# Design review: a helical minibinder for a Spirulina M67 family peptidase

Target, an M67 family peptidase from Spirulina (possibly one domain of it): MVLCLTAAHTEALCVHSQQAYPEECCGVLLGHWVAGDGIVVEVVAMANVWGQGDLGDLAALGDRDGTDRRRNFALDPQAFLEIQRTARDRQQSILGIYHSHPDHPAVPSEFDRAIAWPEYHYLILAIDQGEKVTMKNWQLDDQGYFQPVPLHLANP

Starting binder, 90 residues in three helices: MSKEEKIIERLERLFNEWIEDMRELLEEEGEEEEEVIDSVEKLFNKIIREFYKAVESGDEEEAIDYAGALQVMLQDYFQVYIEVARRRKQ

Predicted starting complex, target first:
């Protein structure tokens, strides 16, 4: 199984991660499942809402840095609901979620796997000093562990 | 049981675990923190109810949308738990 991106999609991901640096960025990959492969049609940027609302109040407990978006991201569930509706109207599927790691490797946390969606791609962008972007793609295997999944550059 | 209902049952189990773990982690905190947890629980359960209403009415598309929103909510919740637990150990 692979995740297919065009050069334009790669540029959009890089730009979003660079513009958000030193904070984490996040968003959604829309497209089609073709024989188990994810064919991305659109990259949808989402606001990183970490540290906002009730959950932000909880995250702030015990330490001022708990709301630090440089080390965490959160998706707005209402915005995600709207993206699902829009994707359906366009006859597209959500293929996965992306987020960036400012100054850290493009590797998922072991704690994240318990709640990850089994079919989704999890695309992680490592941003070195706000400039060099490295992307790695991950999916859960049948045992619930993240495994690397190839990225394939498709011609536009 | 439908595929969506199996997914929701899993999410409900994970959420109940999260609630128990957060309340334990924040034991001895003030009423304001407990009120925030109660508010989060009310919201999650409200969306659960919307999911089941969609299933009962035969609106599969709406049920799928609510399941996706619940999964994103739960993903955010677990990140909060990890962050708070890390700081409490220090």

The site on the target has a hydrophobic patch around Trp50, Leu55, Leu58 and Leu61, beside an acidic loop carrying Asp63. Ala74, Leu75, Pro77 and Phe80 form its middle. Arg85 and Arg88 make one edge basic, while Phe111, Ile115 and Trp117 line another flank. The binder lays helix 3 across the site, with helices 1 and 2 reaching the leucines.

All structures and effects described here come from computation, and none has been measured. Each candidate is compared with the parent sequence, the best design up to that point.

## The binder's helix 3 and the site's edges

The first candidate changes binder Gln75 to Trp and Gln79 to Phe, and is expected to be a much weaker binder. In the parent sequence, Gln75 rests on target Ile115 and Gln79 on target Trp50. Aromatic rings might seem good partners for both, but the candidate finds no reliable binding position. There may be too little room for them, though either mutation could be responsible.

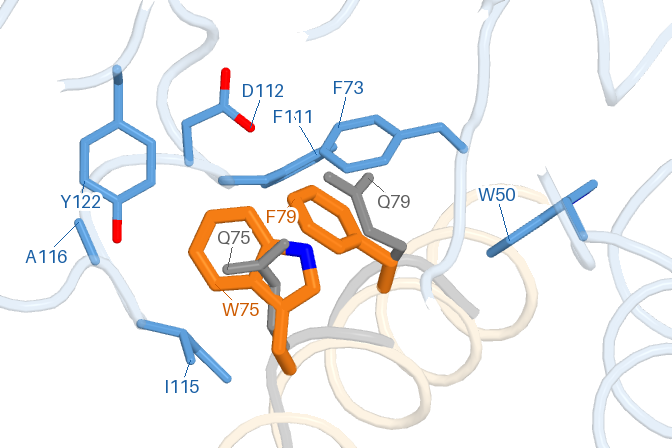
Gln75 to Trp and Gln79 to Phe near target Trp50, Phe111 and Ile115, with old side chains in gray, new ones in orange and target residues in blue. Only one of the repeated predictions is pictured each time, with dashes for its possible hydrogen bonds; the text follows the consensus of the predictions, so the two can differ.

With binder Val40 to Pro and Arg87 to Met, predicted affinity falls sharply. Val40, in helix 2, only grazes target Asp54 and Leu55. Arg87 forms a salt bridge with target Asp63 and a hydrogen bond to the backbone of target Asp65. The modelled complex becomes too uncertain to assign new contacts. Proline can disrupt a helix, and methionine cannot replace those polar bonds, so both are plausible causes.

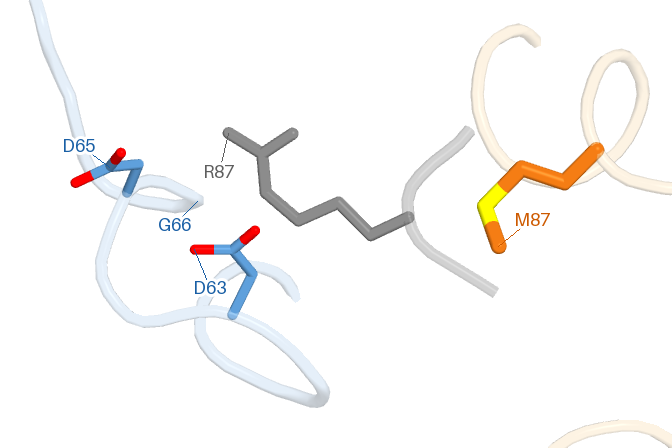
Arg87 to Met beside target Asp63, Asp65 and Gly66, with the candidate laid onto the parent sequence's pose.

Pairing binder Glu61 to Tyr with Val84 to Trp is predicted to impair binding. Tyr61 still touches target Arg88 but loses the glutamate's salt bridge and backbone hydrogen bond. Trp84 reaches farther than valine, packing against target Leu58 and Leu61 and bonding to the Leu58 backbone. Meanwhile, binder Phe78 leaves target Ile115. The bulkier residues may shift helix 3 enough to cancel the added contact.

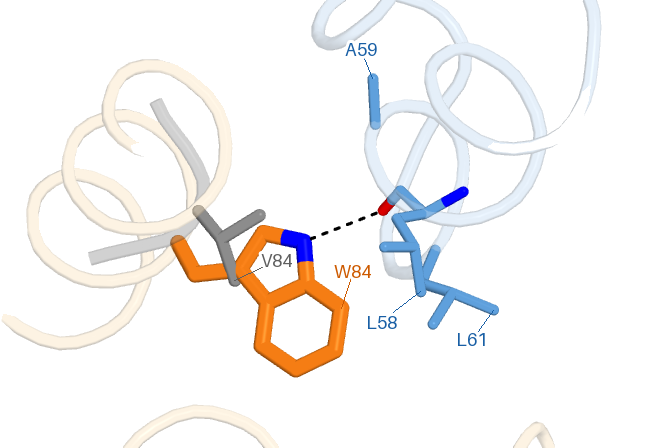
Val84 to Trp beside target Leu58, Ala59 and Leu61.

Binder Arg10 to Val together with Glu83 to Val leaves predicted affinity about unchanged. Arg10, in helix 1, only brushes target Ala114, and its replacement has no stable partner. Val83 keeps the glutamate's contact with target Trp50 but gives up the contact with Gly66 and the hydrogen bond to Asn72. These interactions appear dispensable, unless the mutations offset each other. The parent sequence stays.

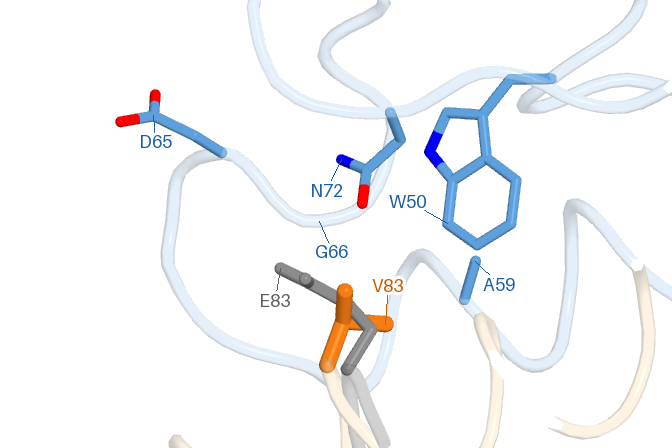
Glu83 to Val among target Trp50, Gly66 and Asn72.

## The target's arginines and the Trp117 flank

Changing binder Glu61 to Ala alone is predicted to make little difference to binding. Alanine still touches target Arg88, without the salt bridge or backbone hydrogen bond. Binder Asp65 also pairs with Arg88 in the parent sequence, which may make the charge at position 61 redundant here. The mutation is not kept.

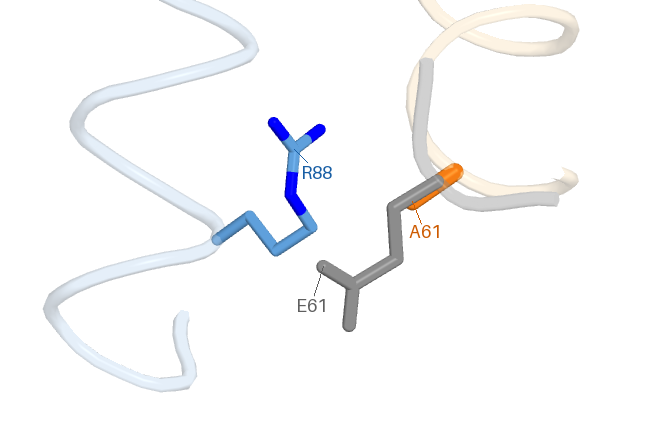
Glu61 to Ala next to target Arg88.

The candidate with binder Asp65 to Ala and Glu83 to Val is expected to be a stronger binder. Ala65 gives up salt bridges to target Arg85 and Arg88, but retains a backbone hydrogen bond to target Gln84 and now packs against that residue. Binder Glu62 takes up a salt bridge with Arg88. Val83 loses the bond to target Asn72 and sits against Trp50, Ala59 and Gly66.

Alanine favors a helix more than aspartate does, and valine removes a negative charge near the target's acidic loop. Glu83 to Val brought no gain alongside Arg10 to Val, which hints at a role for Ala65, but neither mutation is tested alone. Both enter the parent sequence.

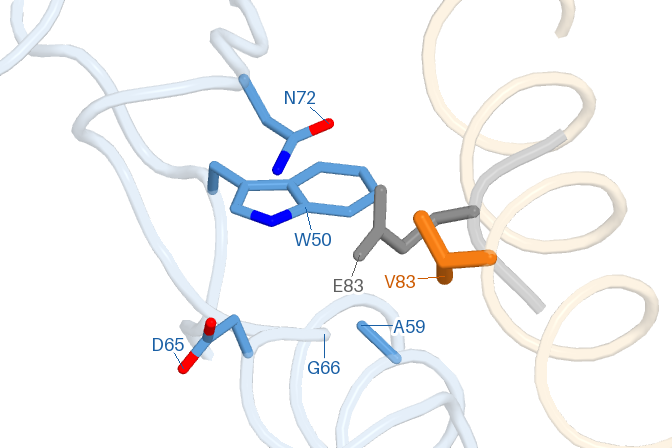
Glu83 to Val with target Trp50, Ala59, Gly66 and Asn72.

Predicted affinity falls when binder Ile7 to Tyr is combined with Arg86 to Ile. Ile7, in helix 1, touches target Trp117, whereas tyrosine spreads along Ile115 through Pro118 and bonds to the Ile115 backbone. At the end of helix 3, Ile86 loses the arginine's salt bridge to target Asp63 and finds no lasting replacement. That loss may outweigh the tyrosine's broader contact, though the two effects cannot be separated.

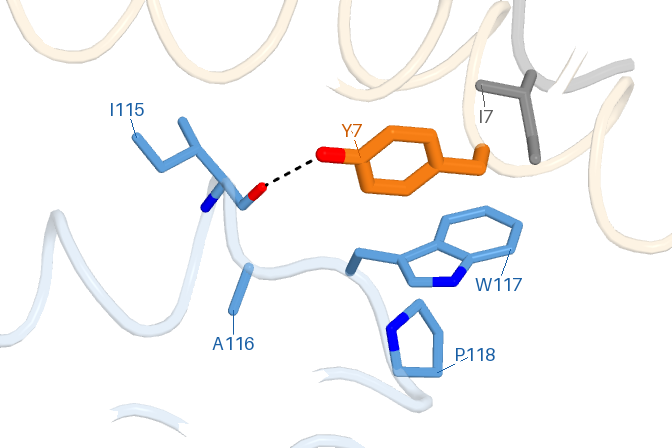
Ile7 to Tyr along target Ile115, Ala116, Trp117 and Pro118.

Binder Glu61 to Gln is predicted to impair binding. Glutamine stays against target Arg88 and makes a backbone hydrogen bond to it, but the salt bridge is gone. Farther away, binder Gln71 loses its bond to the target's Ile115 backbone. Alanine was tolerated at position 61 while binder Asp65 was present, so this charge may matter more now that Asp65 has been replaced.

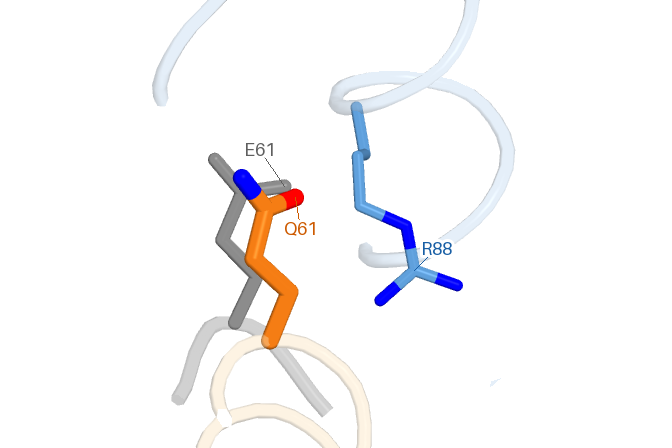
Glu61 to Gln next to target Arg88.

## The center of the interface

Changing binder Val80 to Ile gives a candidate expected to be a weaker binder. Both side chains sit among target Trp50, Leu55, Leu58 and Ala59, so the contacts do not explain the result. One possibility is that valine already fills the space and the extra methyl group crowds it.

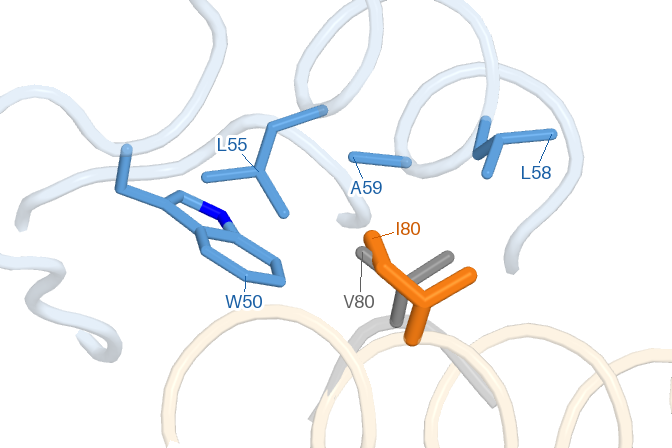
Val80 to Ile among target Trp50, Leu55, Leu58 and Ala59.

For binder Asp76 to Leu, predicted affinity falls steeply. Aspartate touches target Leu55 and Ala74 and accepts a hydrogen bond from the Leu75 backbone. Leucine cannot make that bond and lies against Trp50 and Leu55 instead, while binder Leu26 and Glu33 lose touch with target Leu61. Despite its hydrophobic neighbors, Asp76 appears to be a polar anchor that positions helix 3.

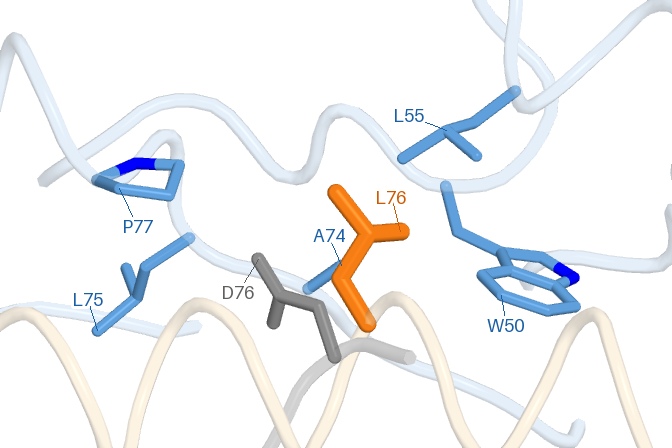
Asp76 to Leu amid target Trp50, Leu55, Ala74 and Leu75.

## Around the rim and the target's leucine patch

Binder Lys3 to Arg with Tyr66 to Lys is predicted to impair binding severely. The helix 1 mutation preserves a salt bridge to target Glu119. In helix 3, Tyr66 packs against target Leu81 and hydrogen bonds to Arg85, while lysine loses both interactions and brings a positive charge close to that arginine. Lys66 is the likelier cause, although it is not tested separately.

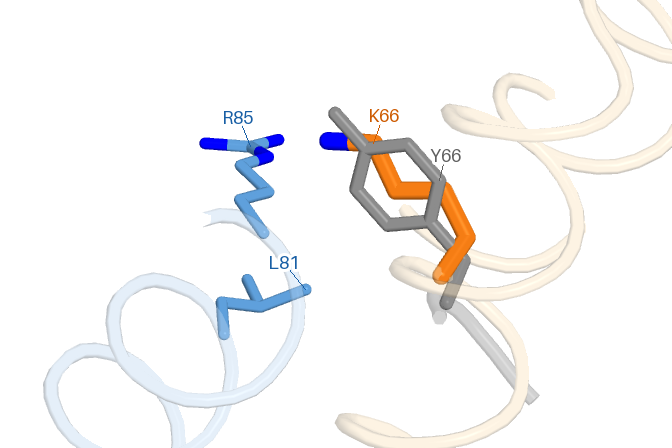
Tyr66 to Lys beside target Leu81 and Arg85.

With binder Val40 to Asp, the candidate is expected to be a far weaker binder. Valine lies against target Asp54 in the parent sequence, whereas aspartate only skims Leu55 and Leu58. Neighboring binder Ser39 also loses its hydrogen bond to Asp54. An acid probably suits neither the target's aspartate nor its leucines. Together with the proline candidate, this suggests that position 40 needs a neutral residue that keeps helix 2 intact.

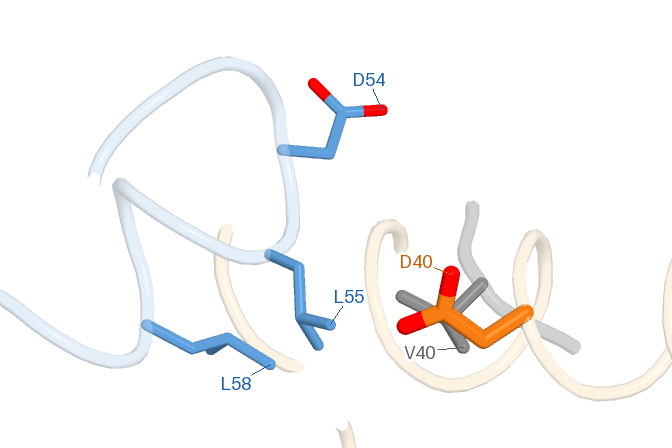
Val40 to Asp near target Asp54, Leu55 and Leu58.

Predicted affinity falls with binder Ile64 to Lys. The isoleucine, in helix 3, makes only glancing contact with target Gln84. Lysine gains a salt bridge to target Glu119 and a backbone hydrogen bond with Tyr120, but binder Trp18 and Asp76 lose contact with target Leu58 and Leu55, respectively. The binder may be shifting toward an exposed charge pair at the expense of hydrophobic packing.

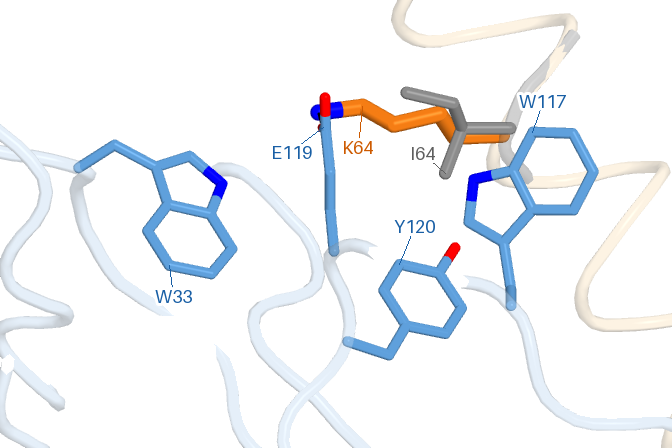
Ile64 to Lys near target Trp117, Glu119 and Tyr120, with the parent sequence laid onto the new pose.

Shortening binder Glu62 to Asp is predicted to impair binding greatly. Glutamate bridges both target Arg85 and Arg88, while aspartate reaches only Arg85. Binder Ala65 also loses its backbone hydrogen bond to target Gln84. Since the charge is unchanged, reach seems to matter, and aspartate's poorer fit to a helix may add to the cost.

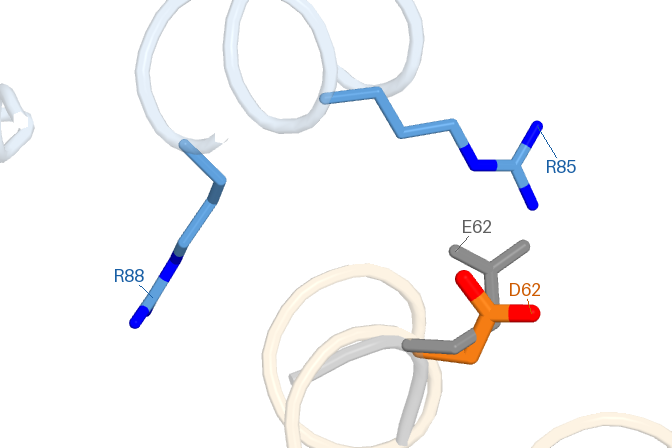
Glu62 to Asp facing target Arg85 and Arg88.

Binder Tyr77 to Ala is predicted to improve binding. The tyrosine, in helix 3, contacts target Leu55 and Leu58 and hydrogen bonds to the Leu55 backbone, while alanine only touches Leu55. Yet binder Trp18 and Val40 now reach Leu55, and binder Ile37 reaches Leu58. Removing the ring may let helices 1 and 2 close around these leucines, although some of the same contacts also appear in candidates predicted to be weaker. The mutation is kept.

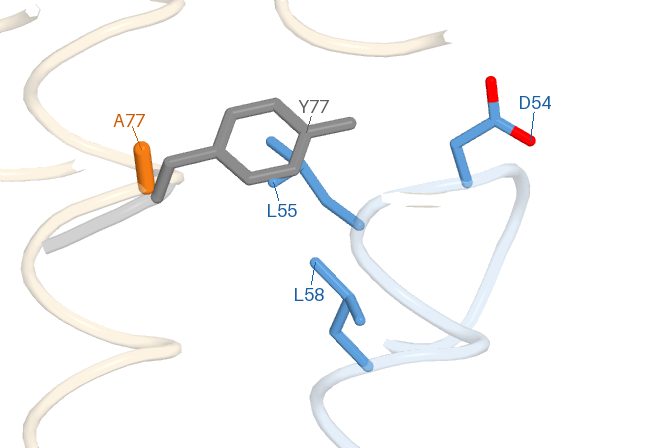
Tyr77 to Ala beside target Asp54, Leu55 and Leu58.

## The resulting interface

The best design carries Asp65 to Ala, Tyr77 to Ala and Glu83 to Val. Its interface is modelled with confidence, and it is expected to be a much stronger binder than the starting design.

Final sequence: MSKEEKIIERLERLFNEWIEDMRELLEEEGEEEEEVIDSVEKLFNKIIREFYKAVESGDEEEAIAYAGALQVMLQDAFQVYIVVARRRKQ

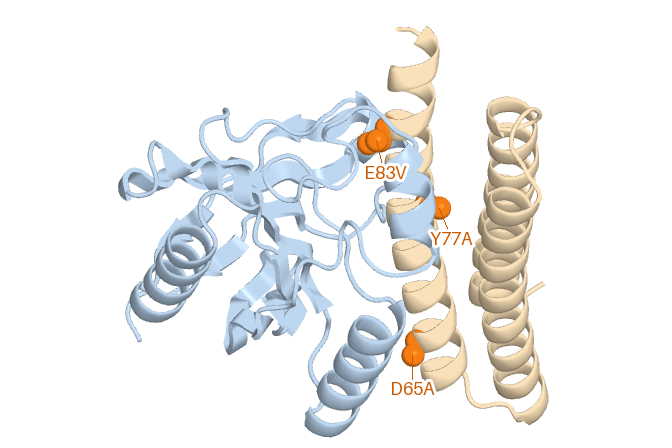
The whole final complex, with the target in pale blue, the binder in pale orange and side chains that differ from the start as orange spheres.

The predictions favor compact nonpolar residues against the target's Trp50, Leu55 and Leu58: binder Ala77 and Val80, with Val83 alongside and Trp18, Ile37 and Val40 joining from the other helices. At the center, they favor binder Asp76 bonding to the target's Leu75 backbone. At the basic edge, they favor binder Glu62 spanning target Arg85 and Arg88, supported by Glu61 and Tyr66, with a small residue at position 65. On evidence from paired mutations only, they also favor keeping binder Gln75 and Gln79, and Arg86 and Arg87 near the target's acidic loop.

The predictions disfavor extra bulk at binder position 80, a hydrophobic replacement for Asp76, a shorter acid at 62, lysine at 64 or 66, and an acid or probably proline at 40. Across this site, close fit and well-placed polar groups appear to count for more than added contacts.